Substitutions in a minibinder against a RiboL-PSP-HEPN protein

The target was a RiboL-PSP-HEPN domain-containing protein from Cytophagales.

Target sequence: MTTVVDKLFVEHGELIKYLEEKKEISMKVFVEENFKKNILLCIASLFEYRITSILTNFVDRIGNKSIKLNNFVYSGAISRKYHTLFEWETPNANKFFAFFGDEFKVDMKQKVKTSEELDKSIKAFLQLGQQRNLLVHQNFGEQFIEKTADELYKEYKTADNFIKFIEEEINK

Starting binder: MDEEFDEEFFKLERRYVLIFLLVMELAAAAAPFDGDFPDDDDDDDDREELRAQLKEAEEDYEAVKKEFRRRAQERKRREEE

Folding the sequences together gives this model.
Amino acid sequence: MTTVVDKLFVEHGELIKYLEEKKEISMKVFVEENFKKNILLCIASLFEYRITSILTNFVDRIGNKSIKLNNFVYSGAISRKYHTLFEWETPNANKFFAFFGDEFKVDMKQKVKTSEELDKSIKAFLQLGQQRNLLVHQNFGEQFIEKTADELYKEYKTADNFIKFIEEEINK
Amino acid sequence: MDEEFDEEFFKLERRYVLIFLLVMELAAAAAPFDGDFPDDDDDDDDREELRAQLKEAEEDYEAVKKEFRRRAQERKRREEE
Repeated sequence: MTTVVDKLFVEHGELIKYLEEKKEISMKVFVEENFKKNILLCIASLFEYRITSILTNFVDRIGNKSIKLNNFVYSGAISRKYHTLFEWETPNANKFFAFFGDEFKVDMKQKVKTSEELDKSIKAFLQLGQQRNLLVHQNFGEQFIEKTADELYKEYKTADNFIKFIEEEINK
Repeated sequence: MDEEFDEEFFKLERRYVLIFLLVMELAAAAAPFDGDFPDDDDDDDDREELRAQLKEAEEDYEAVKKEFRRRAQERKRREEE
């Protein structure tokens, strides 16, 4: 599925290619630095939306459309809770898994242990969130993002595998 | 005539860059992907305004990009002559 992040990355690439061909180095650097900061914010918002949607849909499915139950869970555990679902400075999603009980947490830790791809996707997701937190809580004008636009996009695609994994496991 | 065409082309080029940057900043500020969460009652008007600005900027961007591509092709033809 093509996201706004995917679309903006394509448009950015076309503009950067043009600026390179015209040897407009100062403008290329300015565009790239602006893009890196803003795309990181877009990525973080997209992930919040997707995980919140996955949780909401899970509750709606299991609650069998019980309005009071679904609203109670939404208001108490989902709405405005996204940033508390993870320990952004850690290399694991164990806090998130624990919300579903100890048995689920143990199962997920074992899957992470036996899948390098899953482990990498979790780390990519957490690193993007941590980078976004640093950008928001510190002086924007003085922050450097050392990763290139291409590296951020690749990390975003890797992290997306964790989002897909969450959706799959919760809907089992 | 070539100087006037080049000056107008470079003005259009700068506008293409600037409107893309505006789209990026508004996209980040509006956080608009495929919908909103319905739990944010006291910020709805501010978010609607940002989404409207983003939509207007996206339309501007598409129009400017289309005109830029058209004139970039014409500039190449003039350089070949």

All structures and changes in binding described here were predicted, and none was measured.

1. Variant p.Pro38Val showed a large loss in predicted affinity relative to the start. The binder's loop residue Pro38 had only grazed target Tyr74, yet the variant could not be placed reliably on the target. Proline restricts the backbone, so its contribution may have been to shape the loop.

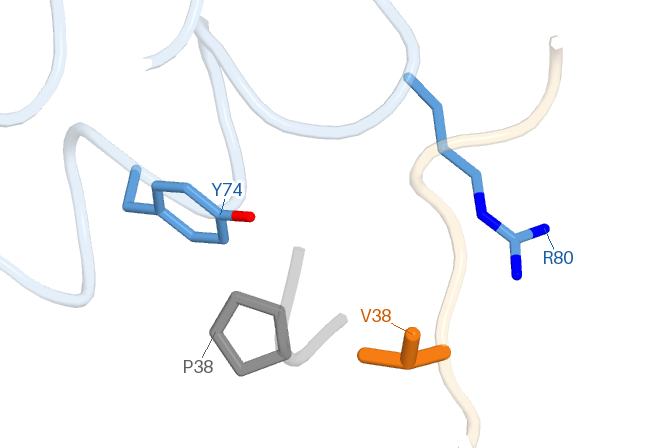
Substitution p.Pro38Val, overlaid on the earlier pose near target Tyr74 and Arg80, with the old side chain gray, the new one orange and target residues blue. The close-ups each come from a single predicted structure, whose polar contacts are dashed; the text follows the consensus of the predictions, so the two can differ.

2. In the variant combining p.Ala27Asp and p.Phe33Thr, the binder's predicted hold was far weaker. Ala27, in the binder's first helix, had brushed target Leu8 and Cys42, while loop residue Phe33 had rested against target Ser45. No dependable binding mode remained. A charge beside nonpolar groups, the missing ring, or both could have been responsible.

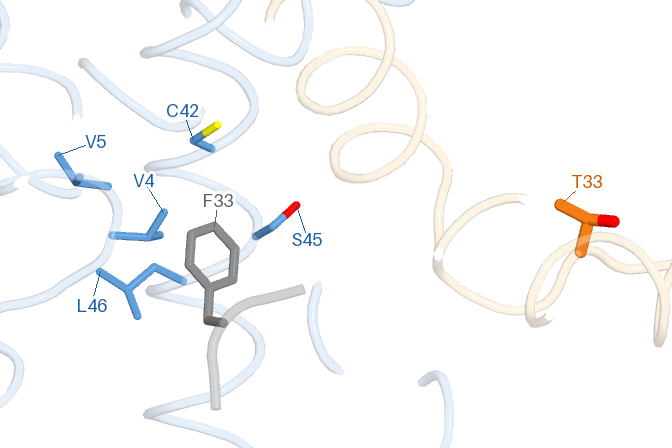
Substitution p.Phe33Thr, overlaid on the earlier pose near target Cys42, Ser45 and Leu46.

3. With p.Phe20His, predicted affinity went sharply down. Binder Phe20 had packed from the first helix against target Glu11, His12 and Leu15, and its replacement left the complex uncertain. The smaller, more polar ring was probably a poor partner for the hydrocarbon portions of these residues.

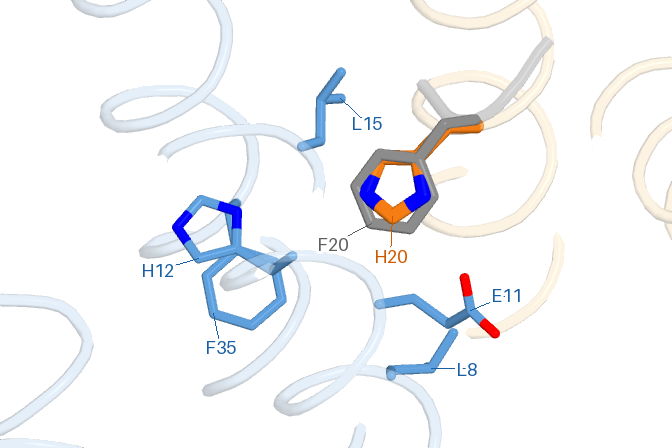
Substitution p.Phe20His among target Leu8, Glu11, His12, Leu15 and Phe35.

4. Computed against the starting binder, p.Glu62Gln was positive for binding and gave the new working design. Glu62, in the binder's second helix, had made no steady contact, whereas glutamine lightly touched target Glu11. Removing a negative charge near this acid may have eased repulsion. Elsewhere, binder Glu13 no longer lay close to the like-charged target Glu24.

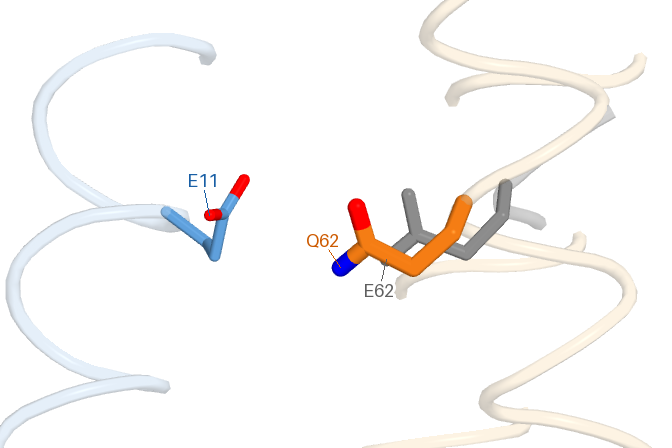
Substitution p.Glu62Gln beside target Glu11.

5. Variant p.Ala31Leu was roughly at parity with the working design in predicted affinity and was not kept. At the end of the binder's first helix, a glancing contact with target Ser45 gave way to similarly light ones with Val4 and Cys42, apparently an even exchange.

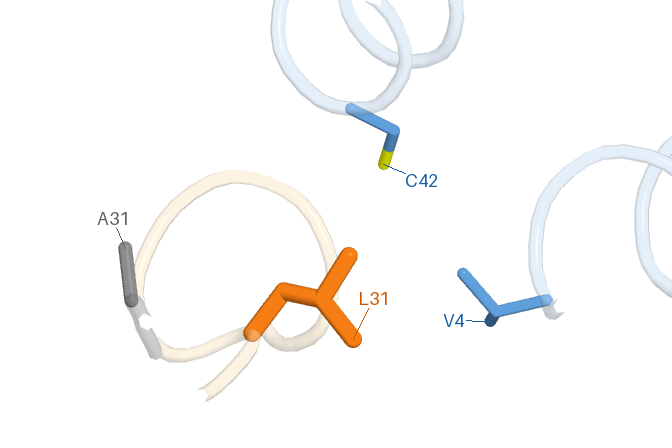
Substitution p.Ala31Leu near target Val4 and Cys42, with the old binder overlaid on the new pose.

6. In the p.Pro32Arg variant, the modelled hold was essentially unchanged, and proline stayed. Binder Pro32, in the loop, had lacked a steady partner. Arginine came near target Arg132, a meeting of like charges that offered no attraction but had no evident net cost.

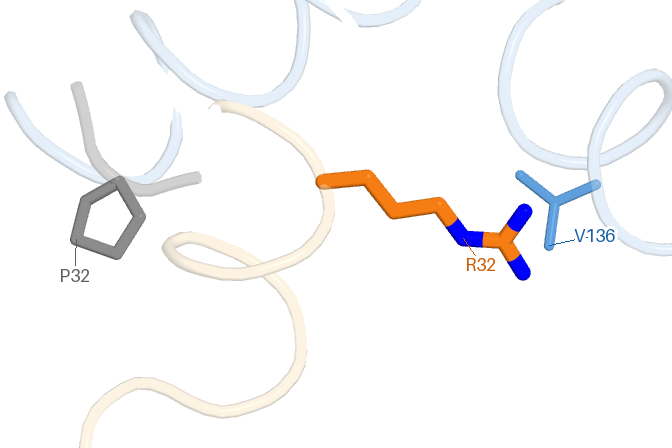
Substitution p.Pro32Arg near target Val136, with the old binder overlaid on the new pose.

7. With p.Glu13Met and p.Phe37Val, predicted affinity went down, and both were dropped. Binder Glu13 had hydrogen-bonded to target Tyr18 and packed against it; methionine lay instead against target Leu19, Lys22, Glu24 and Met27. In the binder's loop, Val37 kept target Tyr74 but traded Thr52 for Tyr49. Contacts also shifted along the first helix. The lost hydrogen bond or aromatic ring may have outweighed the new packing.

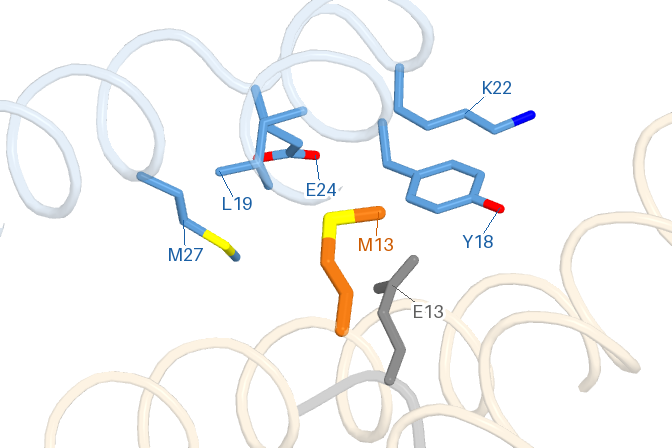
Substitution p.Glu13Met among target Tyr18, Leu19, Lys22, Glu24 and Met27.

8. Computed against the working design, p.Ala28Arg was strongly negative for binding. Ala28, in the binder's first helix, had sat against target Asn38 and Leu41. Arginine kept both contacts, reached Cys42 and hydrogen-bonded to Asn38, while binder Glu13 again approached target Glu24. These contacts did not readily explain so large a loss; crowding at a site suited to alanine was one possibility.

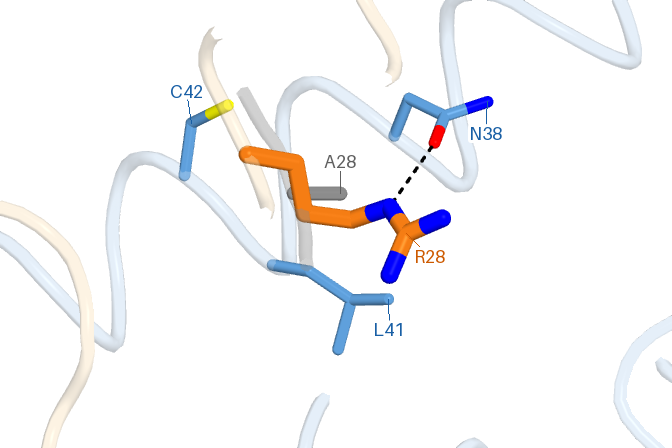
Substitution p.Ala28Arg against target Asn38, Leu41 and Cys42.

9. The variant with p.Asp36Lys and p.Arg69Lys gained predicted affinity and became the working design. Binder loop position 36 had no steady contact before or after, and position 69, in the second helix, kept its salt bridge to target Glu14. The contacts thus left the gain unexplained, and neither substitution could be credited alone.

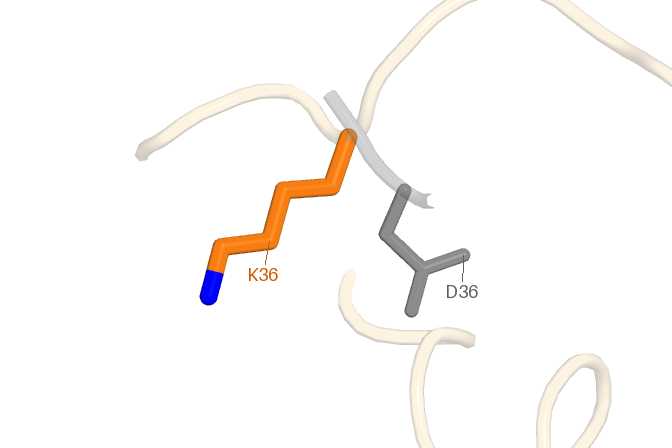
Substitution p.Asp36Lys, with the old binder overlaid on the new pose and no target residue close enough to draw.

10. When p.Ala31Leu was tried in this new background, the predicted hold was about the same. Binder Ala31 now packed against target Ser45, and leucine packed against Val4 and Cys42 instead. Again one contact patch seemed to be worth the other, and alanine stayed.

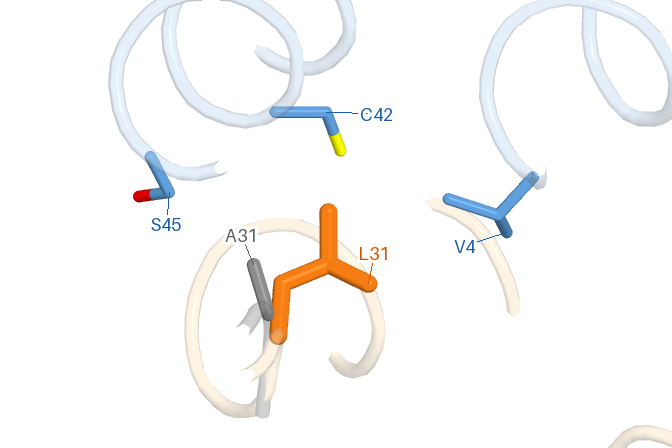
Substitution p.Ala31Leu near target Val4, Cys42 and Ser45.

11. With p.Val23Ala and p.Met24Leu, predicted affinity fell steeply. In the binder's first helix, Val23 had skimmed target Leu8, and Met24 had nestled among target Leu8, Phe35, Asn38 and Ile39. The variant found no convincing placement, perhaps because shortening both neighbours left this largely hydrophobic patch poorly covered.

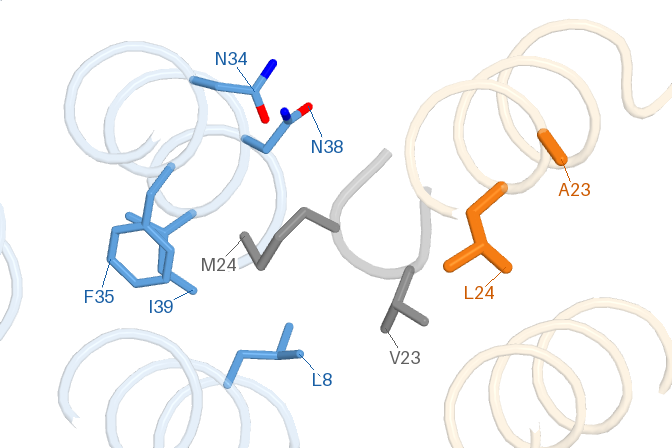
Substitutions p.Val23Ala and p.Met24Leu, overlaid on the earlier pose near target Leu8, Phe35, Asn38 and Ile39.

12. Computed on its own against the working design, p.Met24Leu was about flat for binding and was not adopted. Leucine retained target Phe35 and Asn38, gained Asn34 and gave up Leu8 and Ile39; binder Phe20 also lost touch with target Phe35. This tolerance implicated p.Val23Ala, alone or in combination, in the preceding loss.

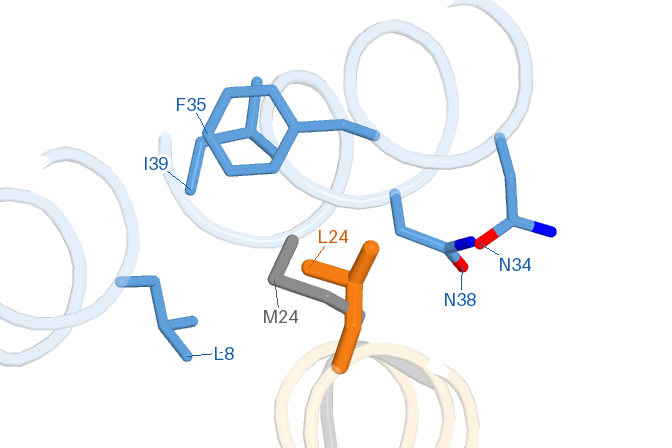
Substitution p.Met24Leu among target Leu8, Asn34, Phe35, Asn38 and Ile39.

13. Variant p.Asp34Met brought a gain in predicted affinity and was carried forward. Asp34, in the binder's loop, had made no lasting contact, whereas methionine packed against target Ser45, Leu46 and Tyr49. Binder Asp39 also gained hydrogen bonds to target Tyr74 and Ser79, although binder Pro32 left Tyr49. The flexible, nonpolar side chain plausibly anchored the loop on a surface ill suited to a carboxylate.

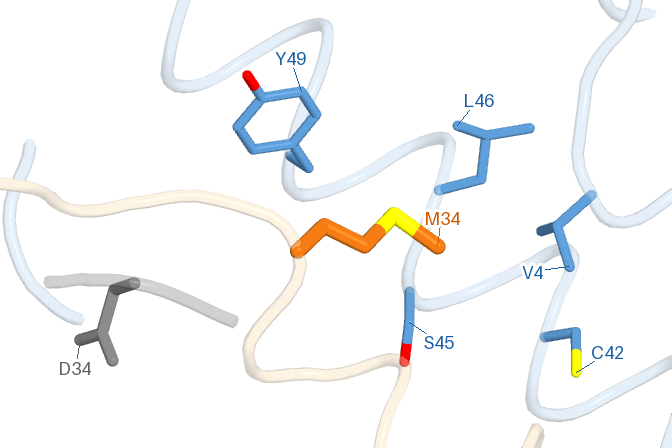
Substitution p.Asp34Met near target Ser45, Leu46 and Tyr49, with the old binder overlaid on the new pose.

14. In the p.Ala28Leu variant, the expected hold was far weaker. Binder Ala28 had fitted against target Asn38 and Leu41, and with leucine no reliable complex emerged. Since charged and nonpolar replacements both fared badly, size was the likely constraint.

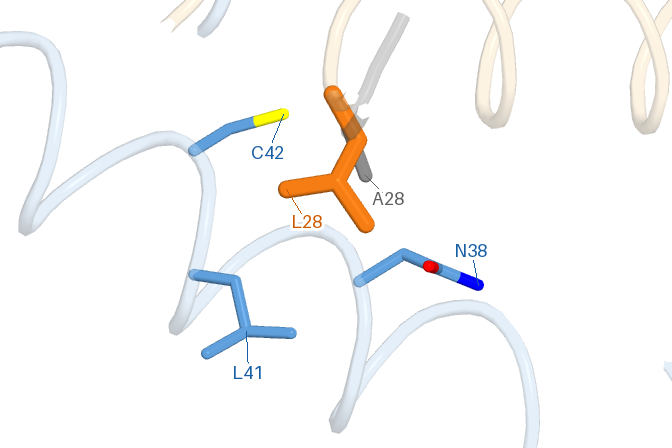
Substitution p.Ala28Leu beside target Asn38, Leu41 and Cys42.

15. With p.Pro32Arg, retested in the current working design, predicted affinity went down. Proline and arginine each only grazed target Ser45, but binder Phe37 lost its packing against target Tyr49, as did binder Pro38 against Tyr74. Proline may have mattered more once the loop carried Met34 and Lys36.

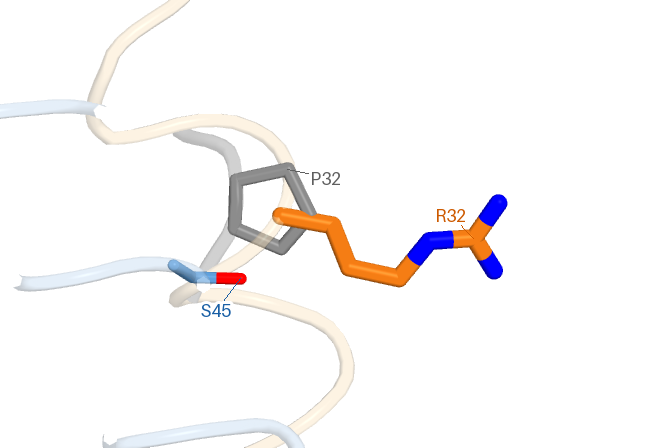
Substitution p.Pro32Arg beside target Ser45.

16. Computed against the working design, p.Phe10His with p.Glu81Gln was roughly neutral for binding, and neither was kept. Both binder positions, one in the first helix and one at the C terminus, lacked steady contacts before and after. Binder Asp39 lost its packing against target Tyr74 without apparent penalty.

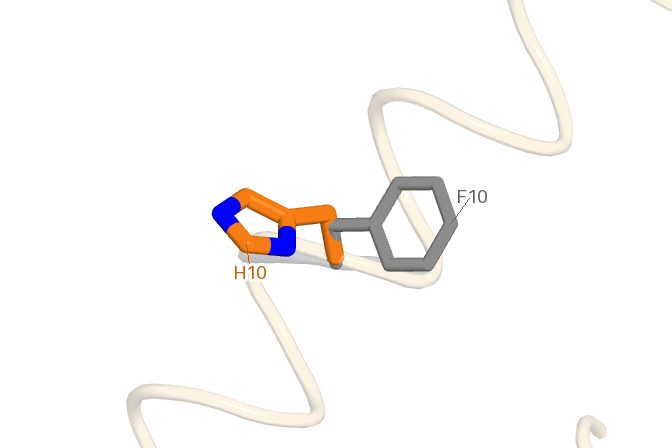
Substitution p.Phe10His, with no target residue close enough to draw.

The best overall was design 13, which carried p.Asp34Met, p.Asp36Lys, p.Glu62Gln and p.Arg69Lys. It was predicted to bind far better than the start, with a confidently modelled interface.

Final binder: MDEEFDEEFFKLERRYVLIFLLVMELAAAAAPFMGKFPDDDDDDDDREELRAQLKEAEEDYQAVKKEFKRRAQERKRREEE

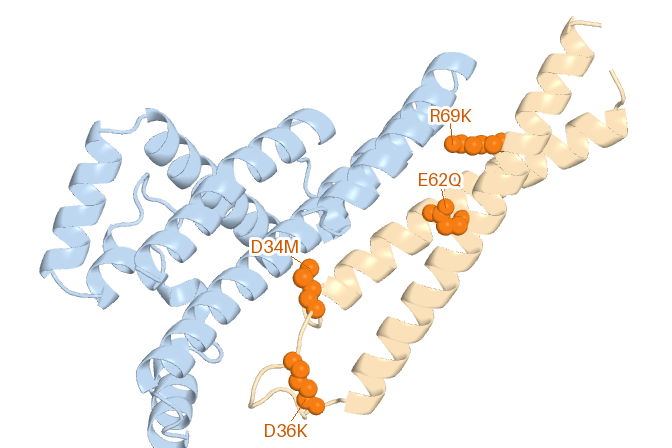
The final complex, with the target pale blue, the binder pale orange and the substituted side chains as orange spheres.

For this target, the predictions favored a hydrophobic face on the binder's first helix: Tyr16, Val17 and Phe20 around target Leu15, Leu21 against Phe30 and Val31, and methionine or leucine at 24 against Phe35. Alanine suited position 28, opposite target Asn38 and Leu41. Polar groups flanked this face. Binder Glu13, Glu25 and Tyr61 hydrogen-bonded to target Tyr18, Asn34 and Glu11, respectively, while binder Lys65 and Lys69 met the target's acidic Glu11 and Glu14 patch, near which neutral Gln62 was preferred to glutamate.

In the binder's loop, the predictions favored nonpolar Met34 against target Leu46 and Tyr49, alongside Phe37 and Pro38 on target Tyr74 and acidic Asp39 paired with target Arg80. They argued against bulk at binder position 28, histidine at 20, valine at 38 and, in the final loop, arginine at 32. The changes at 13, 23, 27, 33 and 37 also warranted caution, although each was tested only as part of a pair.